# An antibody Fv against a bacterial carrier domain

The target is a bacterial carrier domain-containing protein, and the sequence used may represent just one domain of it. The binding site consists mostly of loops, flanked by a few helical residues.

Target sequence: MNDENLNKLTDVFRTLFNYPDLVLHDGLVAADVPGWDSFNHINLIINIEEEFGVQFTNDEVTKMQNIGDLKKILALKIPA

Starting antibody Fv: VH: EVQLVESGGGLVKPGGSLRLSCAASGYTFTSYTIHWVRQAPGKGLEWIGYIYPAKGTAHYNEKFKTRFTISVDKAKNSAYLQMNSLRAEDTAVYYCTRFNRETTAFDYWGQGTLVTVSS VL: DIQMTQSPSSLSASVGDRVTITCRASEDIYGYLAWYQQKPGKVPKLLIYDASSLQTGVPSRFSGTGSGTDYTLTISSLQPEDVATYFCQQTVLIPYTFGQGTKLEIK

This is the structural model for those sequences.
Amino acid sequence: MNDENLNKLTDVFRTLFNYPDLVLHDGLVAADVPGWDSFNHINLIINIEEEFGVQFTNDEVTKMQNIGDLKKILALKIPA
Amino acid sequence: EVQLVESGGGLVKPGGSLRLSCAASGYTFTSYTIHWVRQAPGKGLEWIGYIYPAKGTAHYNEKFKTRFTISVDKAKNSAYLQMNSLRAEDTAVYYCTRFNRETTAFDYWGQGTLVTVSS
Amino acid sequence: DIQMTQSPSSLSASVGDRVTITCRASEDIYGYLAWYQQKPGKVPKLLIYDASSLQTGVPSRFSGTGSGTDYTLTISSLQPEDVATYFCQQTVLIPYTFGQGTKLEIK
Repeated sequence: MNDENLNKLTDVFRTLFNYPDLVLHDGLVAADVPGWDSFNHINLIINIEEEFGVQFTNDEVTKMQNIGDLKKILALKIPA
Repeated sequence: EVQLVESGGGLVKPGGSLRLSCAASGYTFTSYTIHWVRQAPGKGLEWIGYIYPAKGTAHYNEKFKTRFTISVDKAKNSAYLQMNSLRAEDTAVYYCTRFNRETTAFDYWGQGTLVTVSS
Repeated sequence: DIQMTQSPSSLSASVGDRVTITCRASEDIYGYLAWYQQKPGKVPKLLIYDASSLQTGVPSRFSGTGSGTDYTLTISSLQPEDVATYFCQQTVLIPYTFGQGTKLEIK
């Protein structure tokens, strides 16, 4: 995933969770980010889909255990 | 030049309240989070929390969440730390500092203001 | 919370010595580590960010290395003005946490 797309993804997280200095390292999990509950997880997915013009399947969302997983799945869906 | 200047420290009795001020200058105030960090005499540094002036949103170390409130006045380029129910262990020098998300570090610190909580 | 442990707590060295201070995090901090210098009676000053990047205006005798949980600050040739307490800090996750400090003195 290129730097421009990583910056876009980071901005989605920072805005949604009101955590303007958040860094998206691959090991980041929901428990690390204040306010990342089930409701905001759904909102996060919607905001990413909107920002990148993609759609995730239920199976893909279920497989997202950390930010590394999200980055991999997203990179496969972004047009080249 | 970037400057942060704390004020409002002093002597206060246990159970009392005190409001510290942090006046910022030399940069776009709304572009950076302002953090409060304290240092007890002869001790290390302890992070209290931050405020993001652009949104007025704050986050706290759980240790202080019930007694301390961080706020901002954008018109005065100032952040504030309201401290309530003060205890002797709150005696420290209190710093405001700016977090730079590009370097992921506190790049500028104020001179600090001393709060002494004593009977 | 991520705990930061510095070693040693204090040390004495001679002018010109190579000085090494270590910092250990309780979990991987992915290189998001800063080093600060606090001279006696003064405020903390940023030396190193992102584990190894030198802040503007900091002398080149200061350097940082490390990854994962283990990080090191090195002063290649100690100068008299380097008398200070040095702190590491993880900047990966709030609540941000600091090492307990290392007091450096000249023999």

Numbering runs sequentially along each chain and follows no antibody convention. Initially, the heavy chain meets target Asn18, Pro20, Asp21 and Pro34, while the light chain meets target Tyr19, Val23, His25 and Asp32. Each variant is compared with the parent sequence, meaning the best design so far. All structures and binding effects here come from calculation and remain to be tested in the laboratory.

## The heavy-chain rim

The first variant combines heavy Thr57→Gly in CDR-H2 with heavy Thr104→Pro in CDR-H3. The threonines only graze target Asn18 and Val23, respectively. The pair is predicted to strengthen binding greatly and enters the parent sequence. Gly57 still grazes Asn18 and Pro104 makes no steady contact, but heavy Arg101 now packs on target Asp21, and light Ile94 on target Pro34. Glycine frees a backbone and proline restricts it, so the loops may settle differently, although neither change can be credited alone.

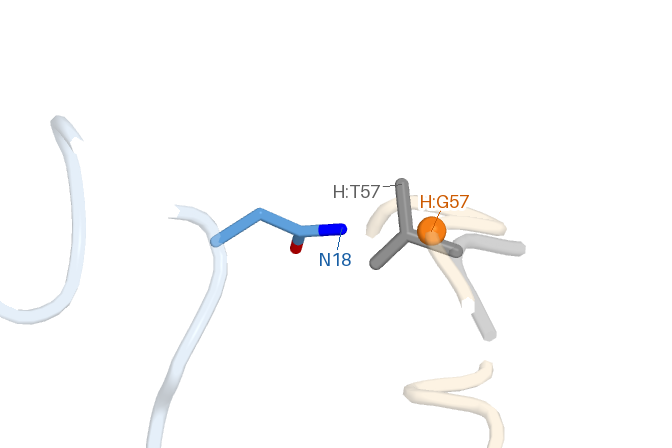
Heavy Thr57→Gly beside target Asn18, with the old side chain gray, the new one orange and target residues blue. In every panel, a dashed line is a polar contact in that particular model; only those that persist from model to model count as bonds in the text.

## The light-chain loops and heavy CDR-H1

In CDR-L3, light Leu93 rests against target Asp32, while light Ile94 packs on target Tyr19 and Pro34 and hydrogen-bonds to Tyr19 through its backbone. Light Leu93→Trp with Ile94→Phe is strongly disfavored by the calculation. No reliable complex emerges, perhaps because adjacent aromatic rings are too bulky for this spot.

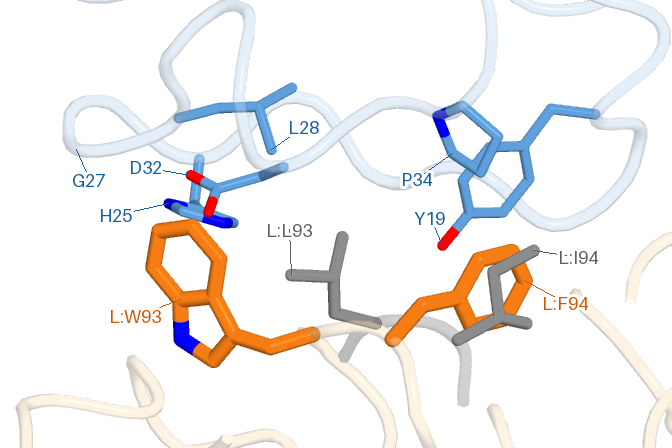
Light Leu93→Trp and Ile94→Phe with target Tyr19, His25, Gly27, Leu28, Asp32 and Pro34.

Light Leu93→Thr with Ile94→Met alters the same contacts with target Asp32, Tyr19 and Pro34. This variant underperforms badly in silico, and its placement is again uncertain. Threonine is shorter and more polar than leucine, and methionine lacks isoleucine's branching, so either could spoil the fit without adding much bulk.

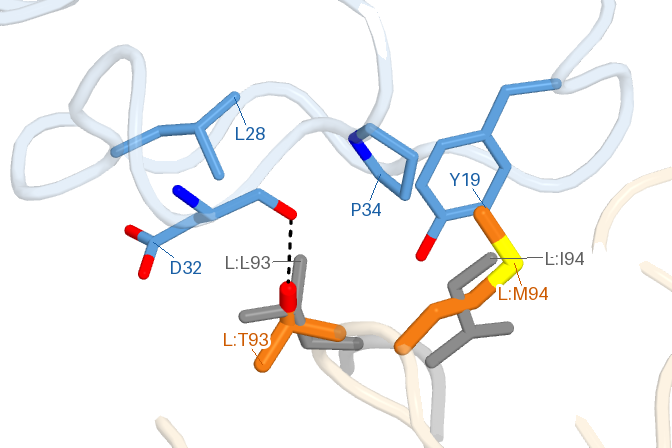
Light Ile94→Met and Leu93→Thr with target Tyr19, Leu28, Asp32 and Pro34.

Light Tyr30→Trp enlarges the CDR-L1 ring that lies against target His25. The change is computed to be unfavorable. Tryptophan hydrogen-bonds to His25 and packs on it and on target Asp26 and Gly27, but light Val92 loses its own contact with His25. The larger ring may gain its reach at its neighbor's expense.

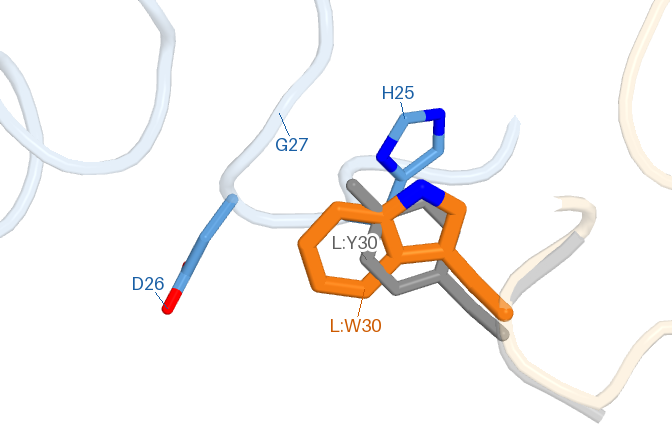
Light Tyr30→Trp with target His25, Asp26 and Gly27.

Light Ile94→Pro replaces the residue that engages target Tyr19 and Pro34. It is predicted to weaken binding severely, leaving no dependable pose. Proline has no backbone NH to donate and constrains the loop, so it plausibly disrupts both the hydrogen bond to Tyr19 and the packing around it.

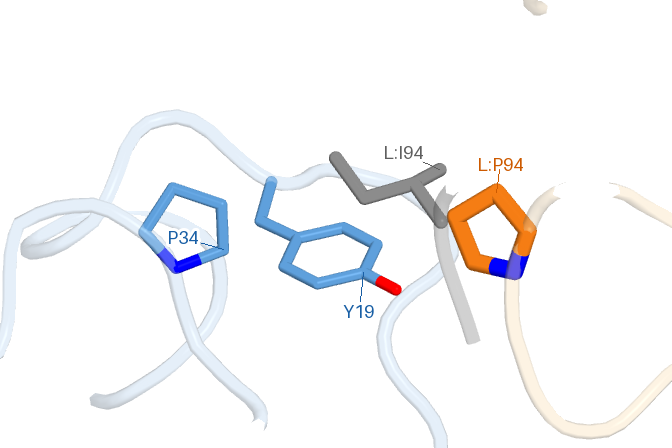
Light Ile94→Pro with target Tyr19 and Pro34.

Light Tyr32→Leu and Ile94→Val shrink the side chains covering target Val23 and target Tyr19 and Pro34, respectively. The calculation heavily disfavors the combination. Leu32 still meets Val23, and Val94 keeps its bond and packing with Tyr19 but no longer reaches Pro34. Heavy His59 loses a hydrogen bond to the target Asn18 backbone, light Val92 leaves target His25, and heavy Arg101 moves against the similarly charged target Arg14. The interface appears to loosen broadly, and either change could be responsible.

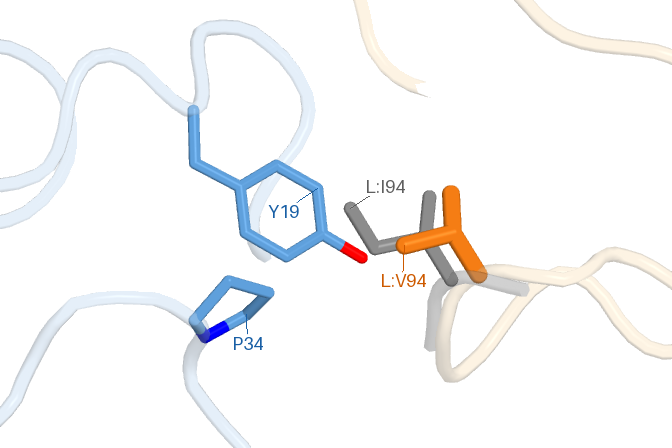
Light Ile94→Val with target Tyr19 and Pro34.

In CDR-H1, heavy Thr33 packs on target Pro20 and Asp21 and hydrogen-bonds to Asp21. Heavy Thr33→Asn is computed to be highly unfavorable, and the complex cannot be modelled with confidence. Asparagine can also form hydrogen bonds, which suggests that the site depends on threonine's particular shape, with a hydroxyl and a methyl close to the backbone.

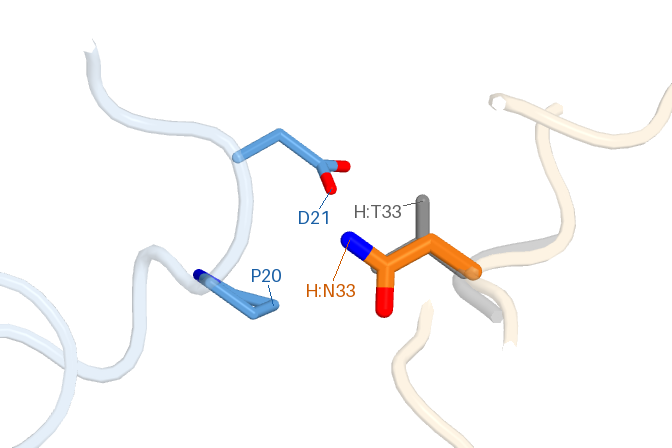
Heavy Thr33→Asn, laid onto the parent pose, with target Pro20 and Asp21.

Light Leu93→Thr now appears alone, replacing the leucine that lies against target Asp32. It underperforms by a wide margin in silico. Threonine hydrogen-bonds to target Tyr19 and the Asp32 backbone, but the packing on Asp32 disappears, heavy His59 leaves target Pro34, and light Glu27 comes near the similarly charged Asp32. The polar contacts apparently cannot replace leucine's fit. This change could also account for much of the earlier loss alongside light Met94.

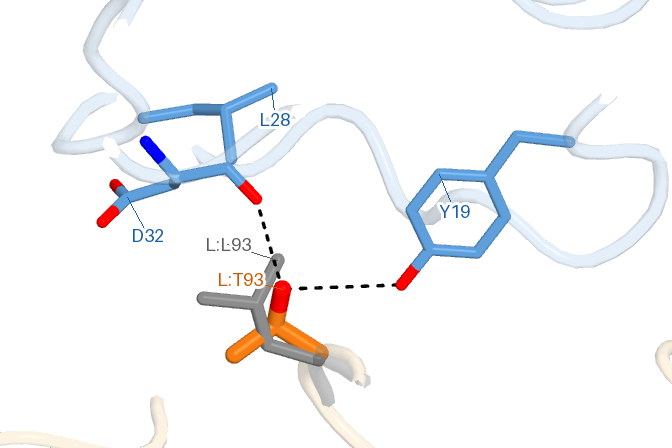
Light Leu93→Thr with target Tyr19, Leu28 and Asp32.

## The surfaces facing target Pro20, Asp21 and His25

Heavy Phe99→Leu is paired with light Ile29→Leu. Phe99, in CDR-H3, packs on target Asp21, whereas Ile29 has no steady target contact. Predicted binding weakens sharply. Leu99 still touches Asp21 and Leu29 stays clear of the target, but light Val92 loses target His25. A poorer fit at Asp21 or an indirect shift in CDR-L1 could each contribute.

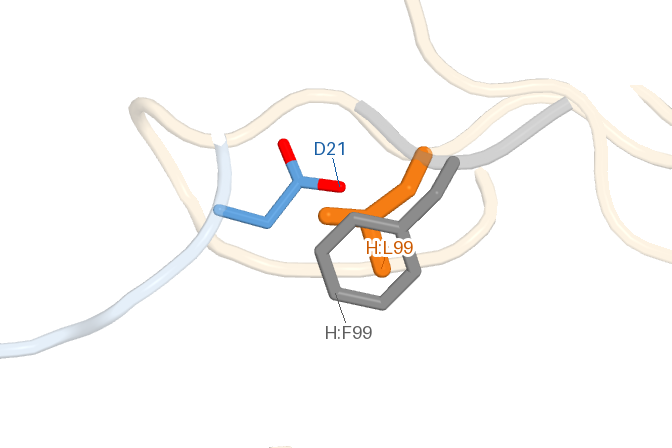
Heavy Phe99→Leu with target Asp21.

Light Tyr30→Asn puts a small amide in place of the ring against target His25. The calculation strongly disfavors it and yields no trustworthy pose. Taken with the tryptophan result, this suggests that His25 is best met by a ring of about tyrosine's size.

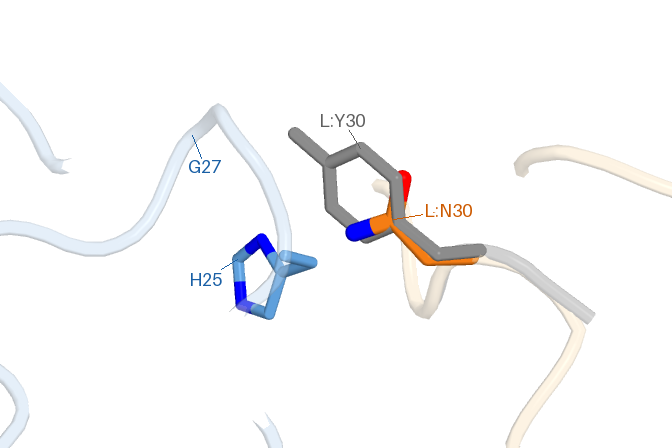
Light Tyr30→Asn, laid onto the parent pose, with target His25 and Gly27.

The next variant joins heavy Tyr50→Phe, heavy Ala58→Ile and light Val92→Ile. Tyr50 packs on target Pro20 and hydrogen-bonds to the target Asn18 backbone, Ala58 skims Asn18, and Val92 touches target His25. The variant outperforms the parent sequence in silico, and all three changes are carried forward. Phe50 gives up the hydrogen bond but packs on target Tyr19 as well as Pro20. Ile92 retains His25, Ile58 has no steady contact, and heavy Thr33 keeps its bond to target Asp21 but stops packing there. Better nonpolar coverage of Tyr19 is a plausible but unisolated cause.

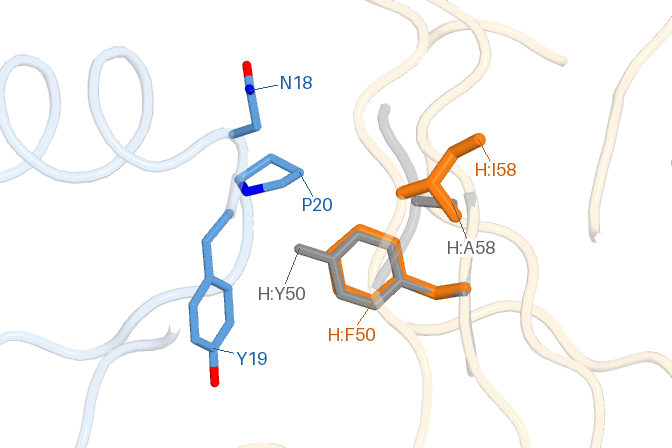
Heavy Tyr50→Phe and Ala58→Ile with target Asn18, Tyr19 and Pro20.

Heavy Thr33→Ile, heavy Gly57→Tyr and light Tyr96→Trp each add bulk. Thr33 packs on target Pro20 and bonds to target Asp21, Gly57 grazes target Asn18, and Tyr96 brushes target Tyr19 and Asp21. Together they are predicted to weaken binding greatly, with no well-defined complex. Isoleucine lacks the hydroxyl that bonds to Asp21, but crowding by either new ring is also possible.

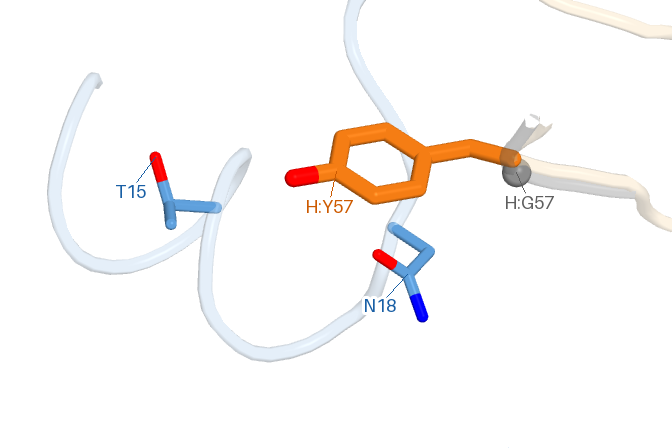
Heavy Gly57→Tyr, laid onto the parent pose, with target Thr15 and Asn18.

## CDR-H3 and its neighbors

Heavy Phe99→Leu by itself removes the ring that packs on target Asp21. It is computed to be unfavorable. Leucine keeps that contact, so the contacts alone do not explain the loss. A flat ring may fill the space or support the loop better.

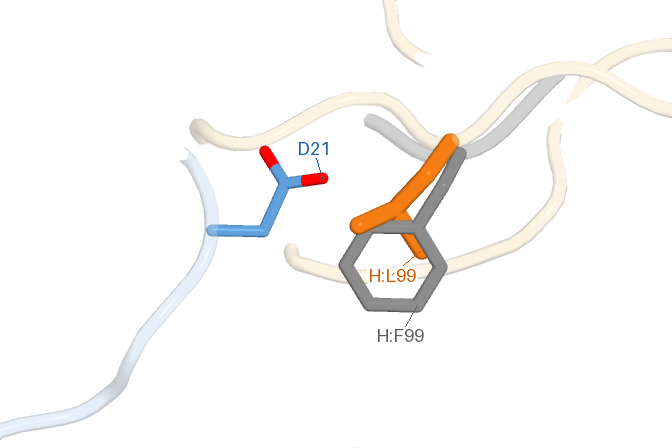
Heavy Phe99→Leu, as a single change, with target Asp21.

Heavy Arg101→Tyr comes with the reversion light Ile92→Val. Arg101 packs on target Asp21 and forms a salt bridge with it, but also lies near the positive target Arg14, while Ile92 packs on target His25. The pair underperforms in silico. Tyr101 keeps the packing on Asp21 while shedding both charge interactions, and Val92 still touches His25. The cost could arise at either position.

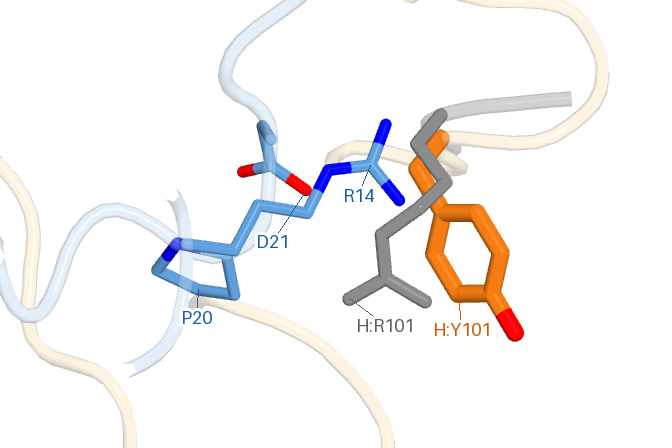
Heavy Arg101→Tyr with target Arg14, Pro20 and Asp21.

Heavy Phe50→Tyr and Ile58→Ala restore starting residues, here alongside heavy Phe99→Leu. Phe50 covers target Tyr19 and Pro20, Ile58 makes no steady contact, and Phe99 meets target Asp21. This variant is strongly disfavored by the calculation. Tyr50 regains its bond to the target Asn18 backbone but loses Tyr19, Ala58 skims Asn18, and Leu99 still meets Asp21, though heavy Arg101 stops packing there. The loss exceeds that from Leu99 alone, suggesting that Phe50, Ile58 or both are useful.

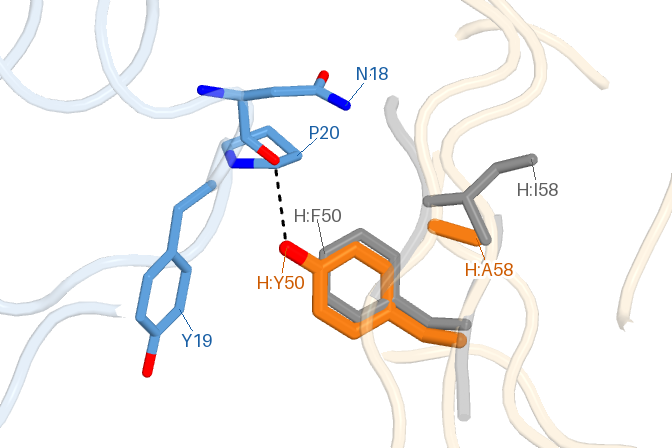
Heavy Phe50→Tyr and Ile58→Ala with target Asn18, Tyr19 and Pro20.

Heavy Phe99→Arg places a positive charge where the ring packs on target Asp21. The calculation predicts much weaker binding. Arg99 packs on Asp21 and forms a salt bridge with it, while heavy Arg101 loses its packing there. The arginines may compete for the carboxylate, and, as with leucine, the aromatic shape is probably missed.

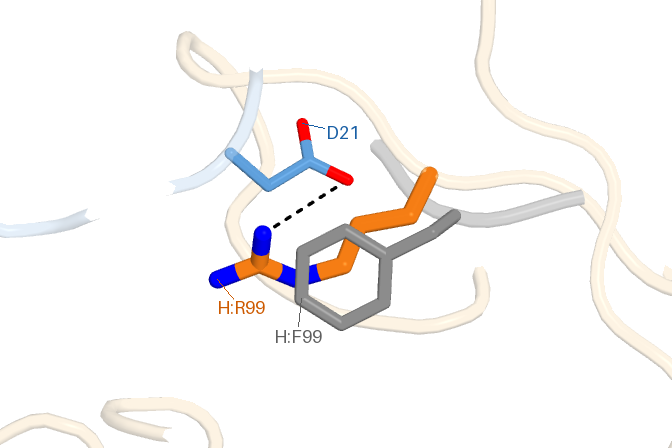
Heavy Phe99→Arg with target Asp21.

Heavy Arg101→Gly removes the side chain that packs on and salt-bridges target Asp21 while lying close to target Arg14. The change is computed to be favorable and is retained. Glycine only brushes Asp21. Relief of repulsion from Arg14, reduced crowding or a freer backbone may outweigh the lost salt bridge. Tyrosine also removes the charge, but it is bulky and appears only with a second change, so these explanations remain open.

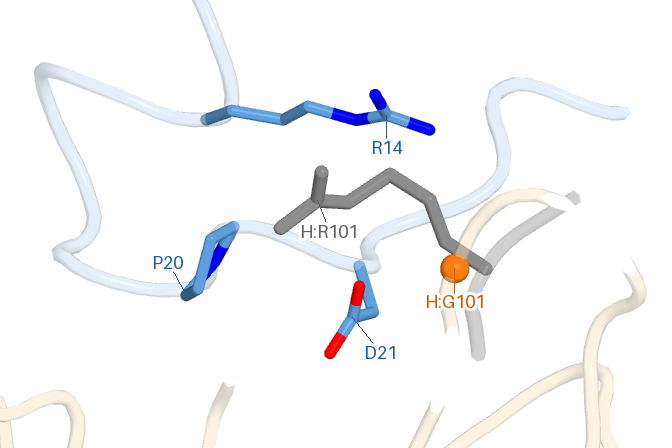
Heavy Arg101→Gly with target Arg14, Pro20 and Asp21.

## The interface as a whole

The best design carries heavy Tyr50→Phe, Thr57→Gly, Ala58→Ile, Arg101→Gly and Thr104→Pro, together with light Val92→Ile. It far outperforms the starting antibody in silico, and its interface is predicted with confidence.

Final sequence: VH: EVQLVESGGGLVKPGGSLRLSCAASGYTFTSYTIHWVRQAPGKGLEWIGFIYPAKGGIHYNEKFKTRFTISVDKAKNSAYLQMNSLRAEDTAVYYCTRFNGETPAFDYWGQGTLVTVSS VL: DIQMTQSPSSLSASVGDRVTITCRASEDIYGYLAWYQQKPGKVPKLLIYDASSLQTGVPSRFSGTGSGTDYTLTISSLQPEDVATYFCQQTILIPYTFGQGTKLEIK

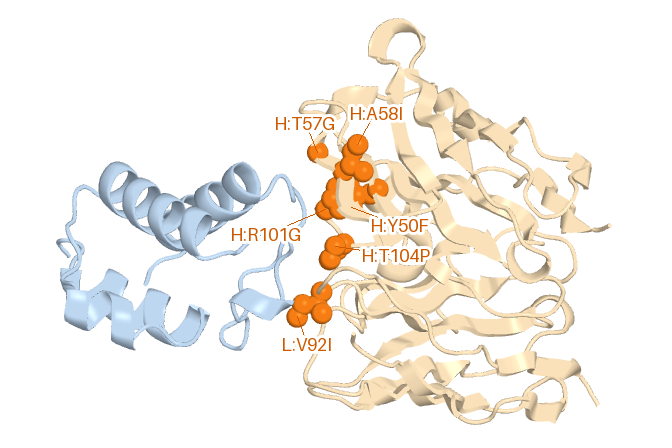
The whole final complex, with the target pale blue, the binder pale orange and side chains that differ from the start as orange spheres.

Around target Tyr19, Pro20 and Asp21, the predictions favor close packing with well-placed hydrogen bonds. Heavy Thr33 offers a compact hydroxyl to Asp21, and heavy Phe99 offers it an aromatic surface. Heavy Phe50 covers Tyr19 and Pro20, with heavy Tyr52 also against Pro20. Heavy His59 bonds to the backbone of target Phe17 and Asn18 and packs on target Pro34, although neither it nor Tyr52 is varied here.

On the light chain, the predictions favor branched aliphatic residues in CDR-L3: Ile92 against target Val23 and His25, Leu93 against target Asp32, and Ile94 against target Tyr19 and Pro34, with its backbone free to hydrogen-bond. Light Tyr30 and Tyr32 supply rings for His25 and Val23, respectively. At the heavy-chain rim, glycine is favored at 101, as is the combination of Gly57 and Pro104.

The calculations argue against paired aromatics at light 93 and 94, proline at light 94, tryptophan at light 30, small polar residues at light 30 or 93, asparagine at heavy 33, and leucine or arginine at heavy 99. On this target, an added hydrogen bond or salt bridge is not predicted to help when it disturbs the neighboring packing.